# A nanobody against a STAS/SEC14 domain-containing protein

The surface this nanobody covered on its target, a STAS/SEC14 domain-containing protein, was mostly helical, with a hydrophobic patch bordered by acidic side chains and a few loop residues. All structures and binding effects here were computed, so they are informed guesses rather than measurements.

Target sequence: MMPLKFTIDHEKRFVHATAEDRVVLKDVEDYFDALMVQDAMPYPKLIDATYARFEASDDDIMALGARVSAYAAVDPRGPICLVAVTNHAIDTLRRFANLGGASRAAKIVNTVEEGRRWLAEQMK

Starting nanobody: EVQLVESGGGVVQPGGSLRLSCAASGFTISFYIMSWVRQAPGKGPEWVSRIYPFSGSKYYADSVKGRFTISRDNSKNTLYLQMNSLRPEDTALYYCARWARGRGVLGSSSQGTLVTVSS

Predicted structure:
Amino acid sequence: MMPLKFTIDHEKRFVHATAEDRVVLKDVEDYFDALMVQDAMPYPKLIDATYARFEASDDDIMALGARVSAYAAVDPRGPICLVAVTNHAIDTLRRFANLGGASRAAKIVNTVEEGRRWLAEQMK
Amino acid sequence: EVQLVESGGGVVQPGGSLRLSCAASGFTISFYIMSWVRQAPGKGPEWVSRIYPFSGSKYYADSVKGRFTISRDNSKNTLYLQMNSLRPEDTALYYCARWARGRGVLGSSSQGTLVTVSS
């Protein structure tokens, strides 16, 4: 139904997002709107993109990264773990994760379980 | 100090236009939902329009849709409301507001700006 679904757990300070099928720039913009409105940009995030196909141009990715970096200068971002299995998805997500500019822990893993373990280690 | 100051109100005939401004200081407007709210004499506040922080998506009450346009100029940290095809029922005190969870609602630092639509 929605290609990018997410939950924001304020008690645990945790974001779990799932991206499936065709994910376009608008889906990502809506996700960031929700994070900013809910004051959750600093939360640790697990983003499961296992079944996602990203349809964004290089220019769109660069513009998105620049906007995220401007926000990060005011409200630091928490660690982020991305789940991806295809080389195309990994390359796309790596570029996005690197464009934030601000130092933070980030990792791409192949399974949700691996991602949960890594994030638990970052939160100690 | 965090402030929101409205301007641009006045008296206008039906069918006329006005542009309201809301100058913000002490925070960056593009990081919050920014809204226009109005309150007609003897009535409660009515949400008019809002603009979302990251996407810039805009939303309007049905009563103003197609006639009013919300916008912002991030370089001037200013929110705008372009009001066209004004009607007598648009007569109200207009003010802007900021919202984000955990930061509360910040309303106008002034009394808003009065719009009067009459013949």

Numbering is sequential along each chain, with no antibody scheme. Every replacement was made in the binder, and "the parent" means the best design at that point.

## CDR2 and its neighbors on the helical face

The first design was F54R+S55I. Binder F54 had rested against target E29, F32, D33, M36, L64, R67 and V68, while S55 hydrogen-bonded to target D33 through both backbone and side chain. The target was predicted to find this a far looser partner than the parent. No reliable binding mode emerged. Burying a charge and removing a hydroxyl were both plausible causes, which this pair could not separate.

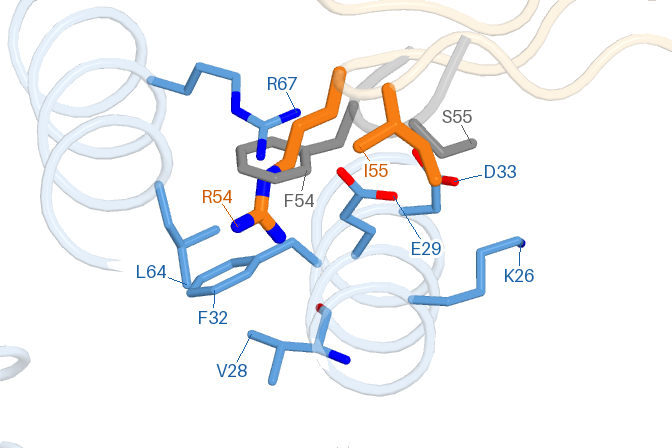
F54R+S55I laid onto the parent's pose, with old side chains gray, new ones orange, and target residues including F32, D33 and L64 blue. Only one of the repeated predictions is pictured each time, with dashes for its possible hydrogen bonds; a bond that most other predictions lack is treated as absent in the text.

In S30M+F54Y+S57W, the same phenylalanine changed along with S30, which had no stable contact, and S57, which grazed target K26. Predicted engagement faded sharply, and the binder could not be placed with confidence. An extra hydroxyl at 54 or a bulky ring at 57 may have fitted poorly.

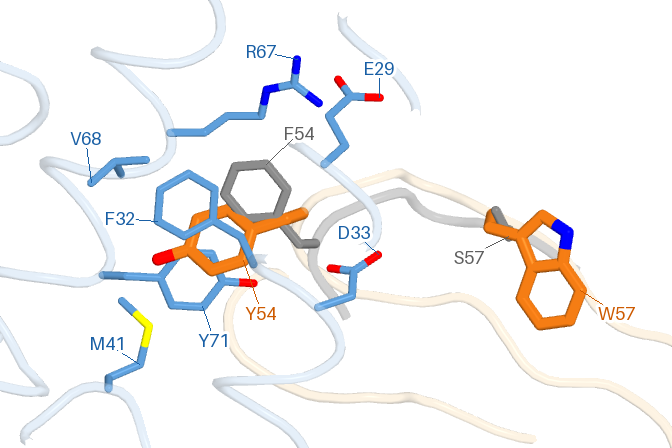
F54Y and S57W, shown with target E29, F32, D33, R67 and Y71.

Let's talk about I33W+P53N+W99R. All three original residues leaned on target V37, and P53 also met target M36. The combination badly hurt predicted binding and left no trustworthy pose. Added bulk, polarity and charge around one small hydrophobic spot probably spoiled the fit.

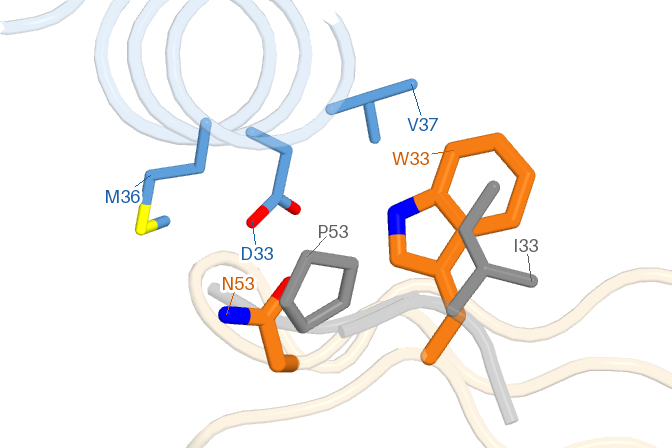
P53N and I33W beside target D33, M36 and V37.

## Around target M36

A100R replaced a CDR3 alanine that only brushed target M36 and V37. Benchmarked against the parent, it ranked higher for predicted binding and was carried forward. The arginine lay against both residues, hydrogen-bonded to the M36 backbone, and formed salt bridges with target D39 and D75. Its long stem and charged tip apparently suited a place where hydrophobic surface gave way to acids.

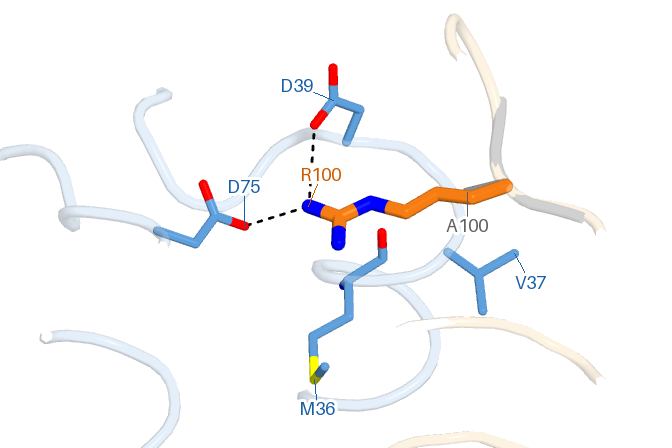
A100R with target M36, V37, D39 and D75.

P53Y changed a proline that sat on target M36 and V37 and made a backbone hydrogen bond to target Y71. It was predicted to leave the nanobody a far poorer binder than the parent. The tyrosine reached target M36, R67 and Y71, but binder F31 lost target Y71 and V74, and binder R100 lost its hydrogen bond to M36. The large ring seemed to make its contacts at its neighbors' expense.

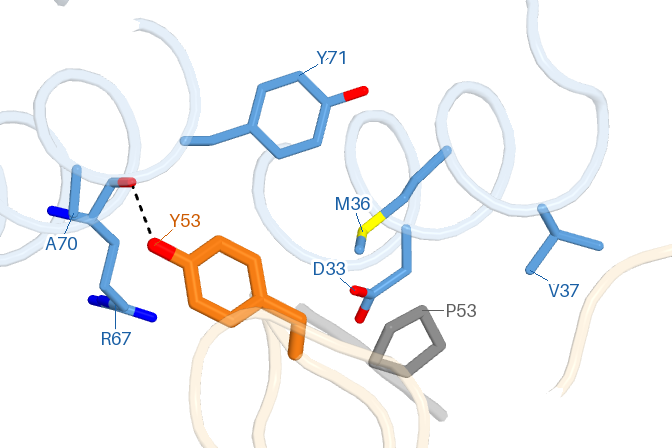
P53Y among target M36, V37, R67 and Y71.

## The polar rim and the flanks of the patch

I33M+S57R altered an isoleucine resting on target V37 and a serine skimming target K26 and D30. With both engineered in, the target was expected to find the binder a tighter partner, and this became the parent. Binder M33 hardly reached V37, while R57 formed salt bridges with target E29 and D30, despite lying against the positive K26. Those bridges may have outweighed the repulsion, though neither replacement was tested alone.

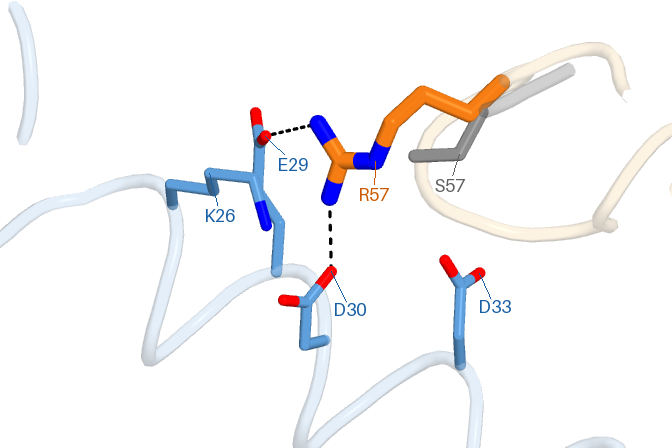
S57R near target K26, E29, D30 and D33.

S30Q+S55R replaced one serine that grazed target M36 and another that hydrogen-bonded to target D33. Modelled engagement fell steeply. Binder Q30 found no lasting contact. R55 gained a salt bridge to target D30 and kept the backbone bond to D33, but the side-chain bond was gone. Binder F54 also lost target V68, and R57 left target K26, suggesting that a long residue at 55 disturbed the loop's seating.

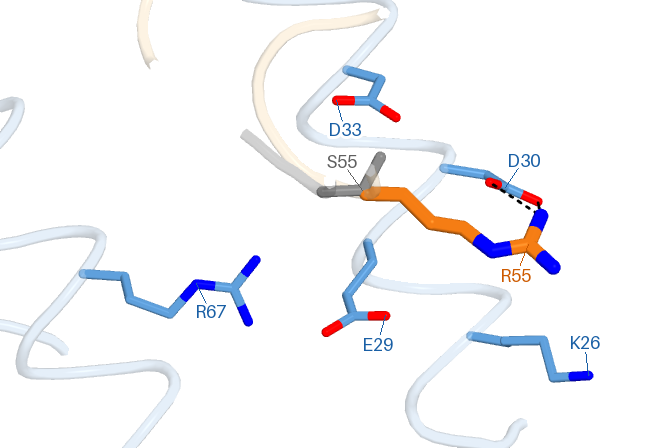
S55R with target K26, E29, D30 and D33.

Consider Y52F, which removed the hydroxyl from a ring lying on target D33 and V37. It made little difference to predicted binding, and the parent stayed. Phenylalanine kept both contacts, although binder R57 lost its salt bridge to target E29. The ring probably mattered more than its hydroxyl.

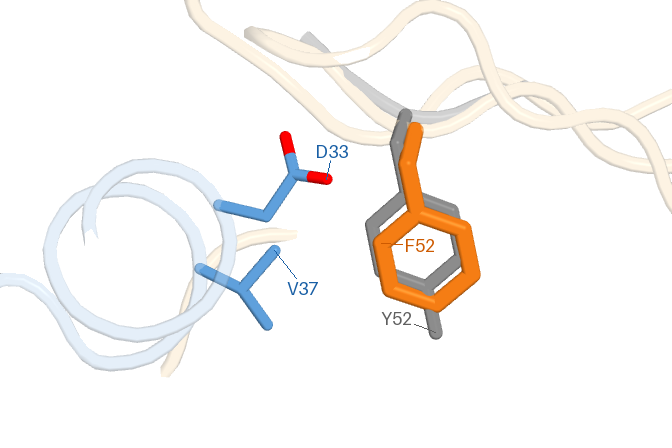
Y52F against target D33 and V37.

Before F31L+M33L+R57S, binder F31 touched target Y71 and V74, M33 brushed target V37, and R57 paired with target E29 and D30 beside K26. Compared with the parent, this design ranked higher for computed binding and took its place. L31 kept its predecessor's contacts and added target M36, L33 remained marginal, and S57 hydrogen-bonded to K26. A better hydrophobic fit or relief of charge repulsion could have contributed. Either way, the salt bridges at 57 were dispensable in this combination.

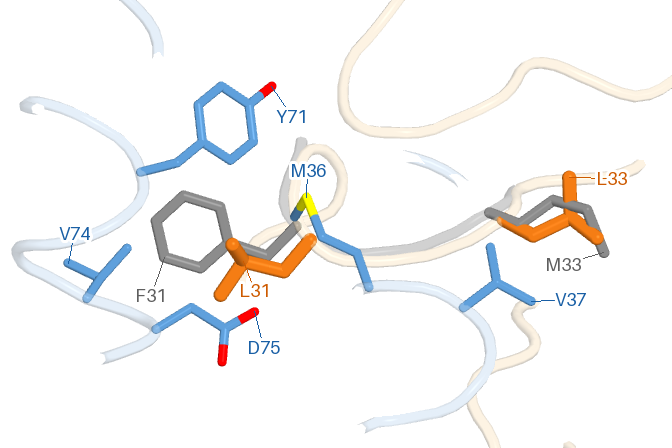
F31L and M33L with target M36, V37, Y71 and V74.

## The central pocket, the acidic loops and the CDR1 edge

S30N+S57T+R100G involved three sites. Binder S30 skimmed target M36 and Y71, S57 bonded to target K26, and R100 held target M36, D39 and D75. The result was predicted to be a much poorer binder than the parent. N30, T57 and G100 made only glancing contacts, with target M36, K26 and V37 respectively. Losing the arginine's network was a likely cause, though the K26 hydrogen bond disappeared too.

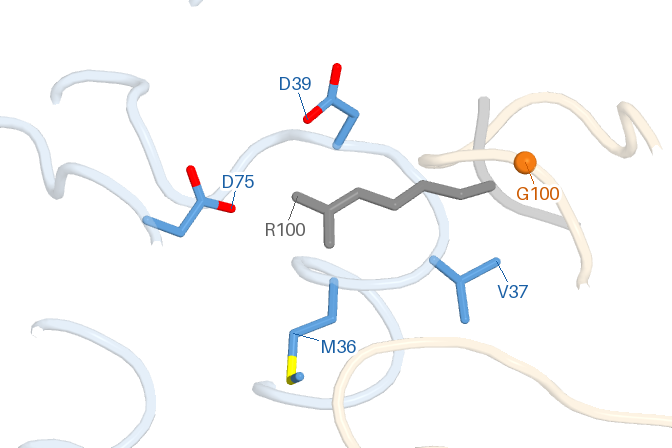
R100G beside target M36, V37, D39 and D75.

S30Y+S55N changed the lightly engaged S30 together with S55, which touched target E29 and hydrogen-bonded to target D33. The target was expected to find this a much looser partner. No dependable pose was obtained. Asparagine can also donate hydrogen bonds, but its longer reach may not have matched serine's geometry, and the tyrosine could have contributed.

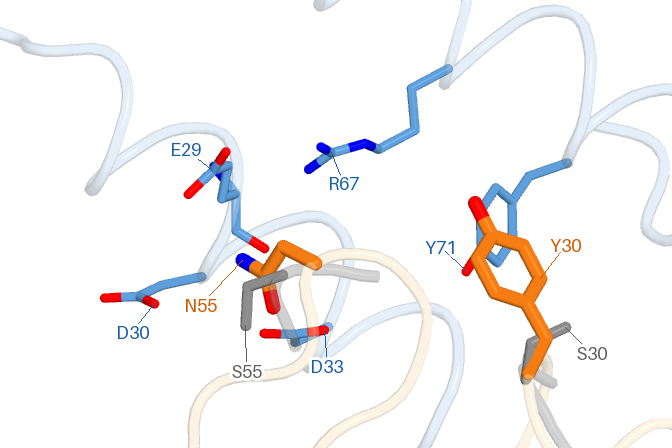
S55N+S30Y laid onto the parent's pose, with target E29, D33, R67 and Y71.

F54K stood alone, replacing the ring nestled among target F32, M36, L64, V68, Y71 and their charged neighbors. Predicted engagement dropped drastically, with no convincing placement of the binder. Even with target E29 and D33 nearby, this pocket appeared to want a broad nonpolar surface. Lysine would offer less of that, and its charge would be costly to remove from water.

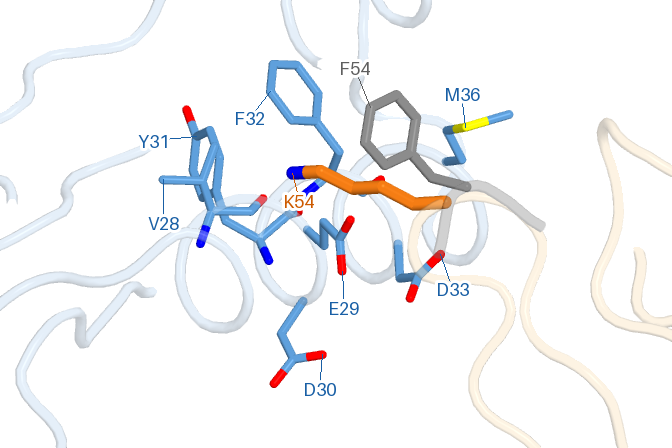
F54K laid onto the parent's pose, near target E29, F32, D33 and M36.

Now take R100I, at the arginine that bonded to the target's M36 backbone and paired with its D39 and D75. It severely hurt modelled binding. Isoleucine made no persistent contact, and the backbone hydrogen bonds from binder P53 to target Y71 and binder R101 to target V37 vanished. New contacts from binder L33 and R101 evidently did not compensate. Hydrophobicity alone seemed no substitute for reach and charge.

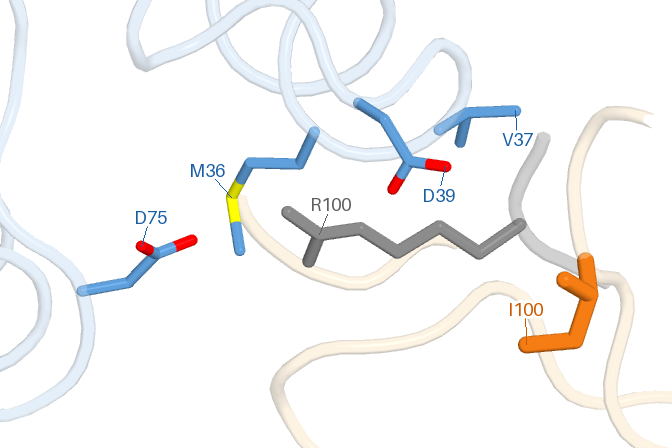
R100I with target M36, V37, D39 and D75.

S30M lengthened a residue that had only brushed target M36 and Y71. Benchmarked against the parent, it ranked about equally for predicted binding and was not kept. Methionine settled against Y71, but a contact at this edge perhaps repaid little more than the cost of ordering a flexible side chain.

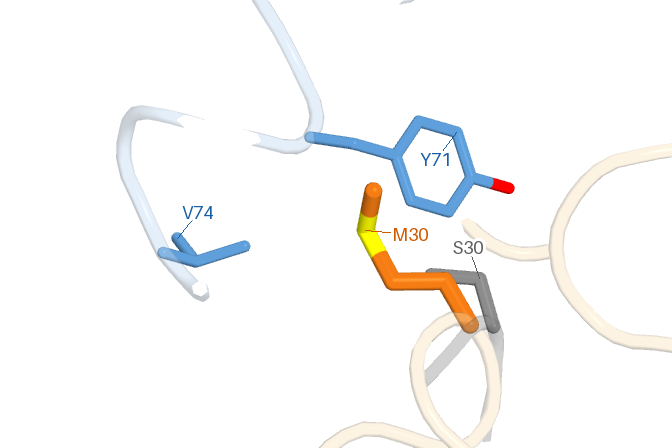
S30M beside target Y71 and V74.

Y52R+R100N exchanged the ring on target D33 and V37 and the arginine spanning target M36, D39 and D75. The pair was predicted to leave a far weaker binder. R52 touched D33 without a salt bridge and lost V37, N100 had no stable partner, and binder S57 lost its bond to target K26. A short neutral amide probably could not do the arginine's job, although the missing ring may also have mattered.

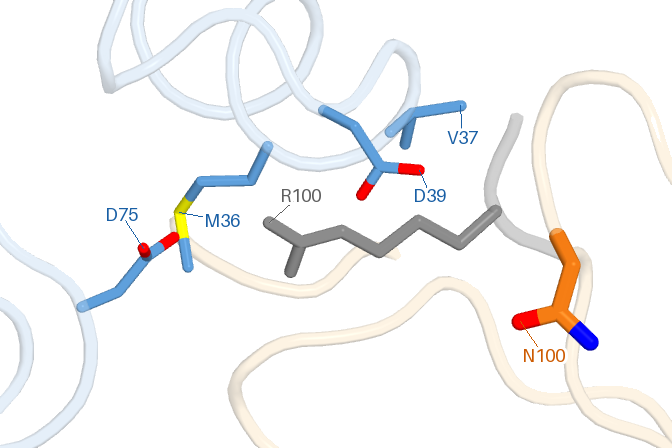
R100N near target M36, V37, D39 and D75.

S30G+F54Y+W99S changed the peripheral S30, the pocket-filling F54, and W99, which by then only grazed target V37. The target was predicted to find this a far looser partner. Y54 retained most pocket contacts but missed target V68, G30 stayed marginal, and S99 made no steady contact. Among other shifts, binder R103 lost its salt bridge to target D39 and R100 no longer lay against target M36. Both designs containing F54Y fared badly, consistent with an unwelcome hydroxyl, but neither isolated it.

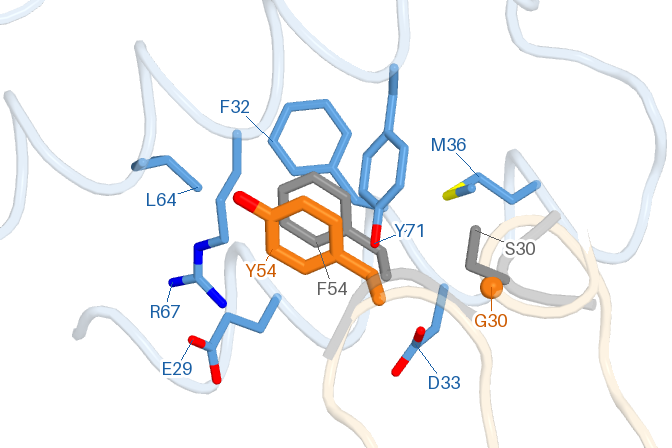
F54Y and S30G with target F32, D33, M36, L64 and Y71.

## The contact over target D33 and V37

L31I+Y52L+S55Y replaced the leucine on target M36, Y71 and V74, the ring on target D33 and V37, and the serine bonded to D33. Computed engagement faded greatly, and the complex had no reliable arrangement. That left the cause unresolved, though crowding at 55 would agree with the other larger residues tried there.

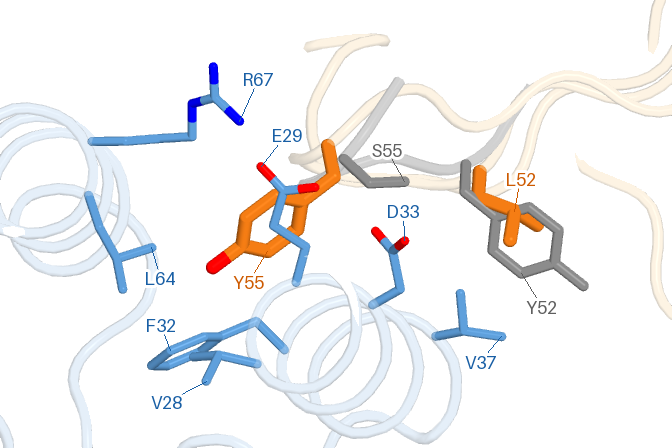
Y52L and S55Y laid onto the parent's pose, with target E29, F32, D33 and V37.

Let's turn to Y52G+K58T+G104P. Binder Y52 covered target D33 and V37, whereas K58 and G104 had no regular target contact. The set hurt predicted binding heavily. G52 scarcely reached D33, T58 and P104 stayed out of contact, and the binder shifted, with L31 trading its previous partners for target A70. Removing the ring may have taken away a support, though the other replacements could have altered loop shape.

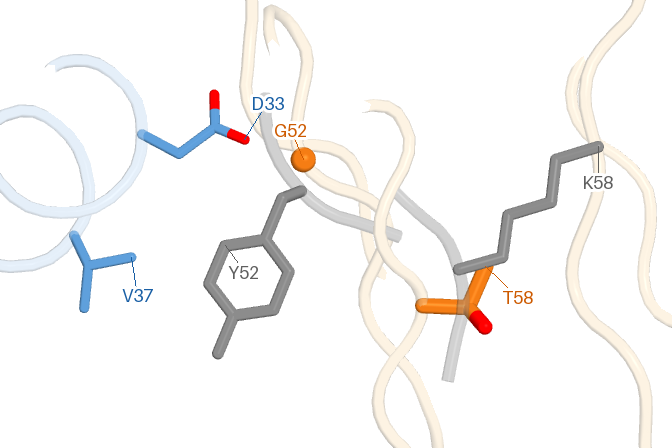
Y52G and K58T, shown with target D33 and V37.

## The interface as a whole

The best design came from F31L+M33L+R57S. It differed from the starting nanobody by F31L+I33L+A100R and ranked far above it for predicted binding, with a confidently modelled interface.

Its sequence: EVQLVESGGGVVQPGGSLRLSCAASGFTISLYLMSWVRQAPGKGPEWVSRIYPFSGSKYYADSVKGRFTISRDNSKNTLYLQMNSLRPEDTALYYCARWRRGRGVLGSSSQGTLVTVSS

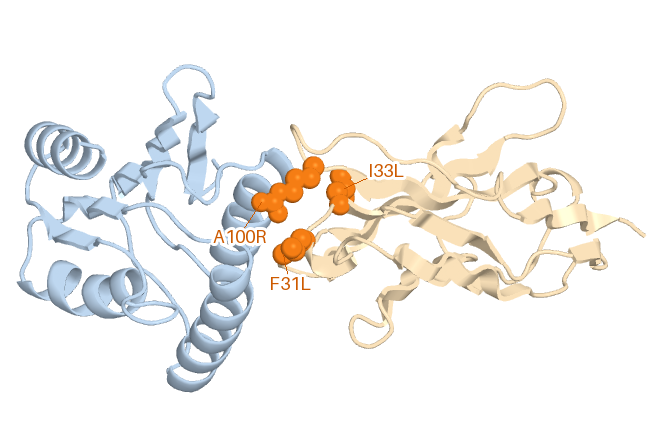
The whole final complex, with the target pale blue, the binder pale orange, and side chains that differ from the start as orange spheres.

The predictions favored two anchors on the binder. One was phenylalanine at 54, in the pocket lined by target F32, M36, L64, V68 and Y71. The other was arginine at 100, reaching across target M36 to D39 and D75. Around them, the better designs had tyrosine or phenylalanine at 52, a compact proline at 53, and serine at 55 bonded to target D33. Binder R101 and R103 added contacts around target H10, V37, Q38 and D39, but were never varied.

Leucines at binder 31 and 33 and serine at 57 were favored as a group, while extra packing at 30 brought no clear gain. The predictions argued against a positive charge at 54, a large ring at 53, and shorter, uncharged residues at 100. Larger residues at 55 and loss of the ring at 52 also looked unfavorable, although those were only seen alongside other replacements.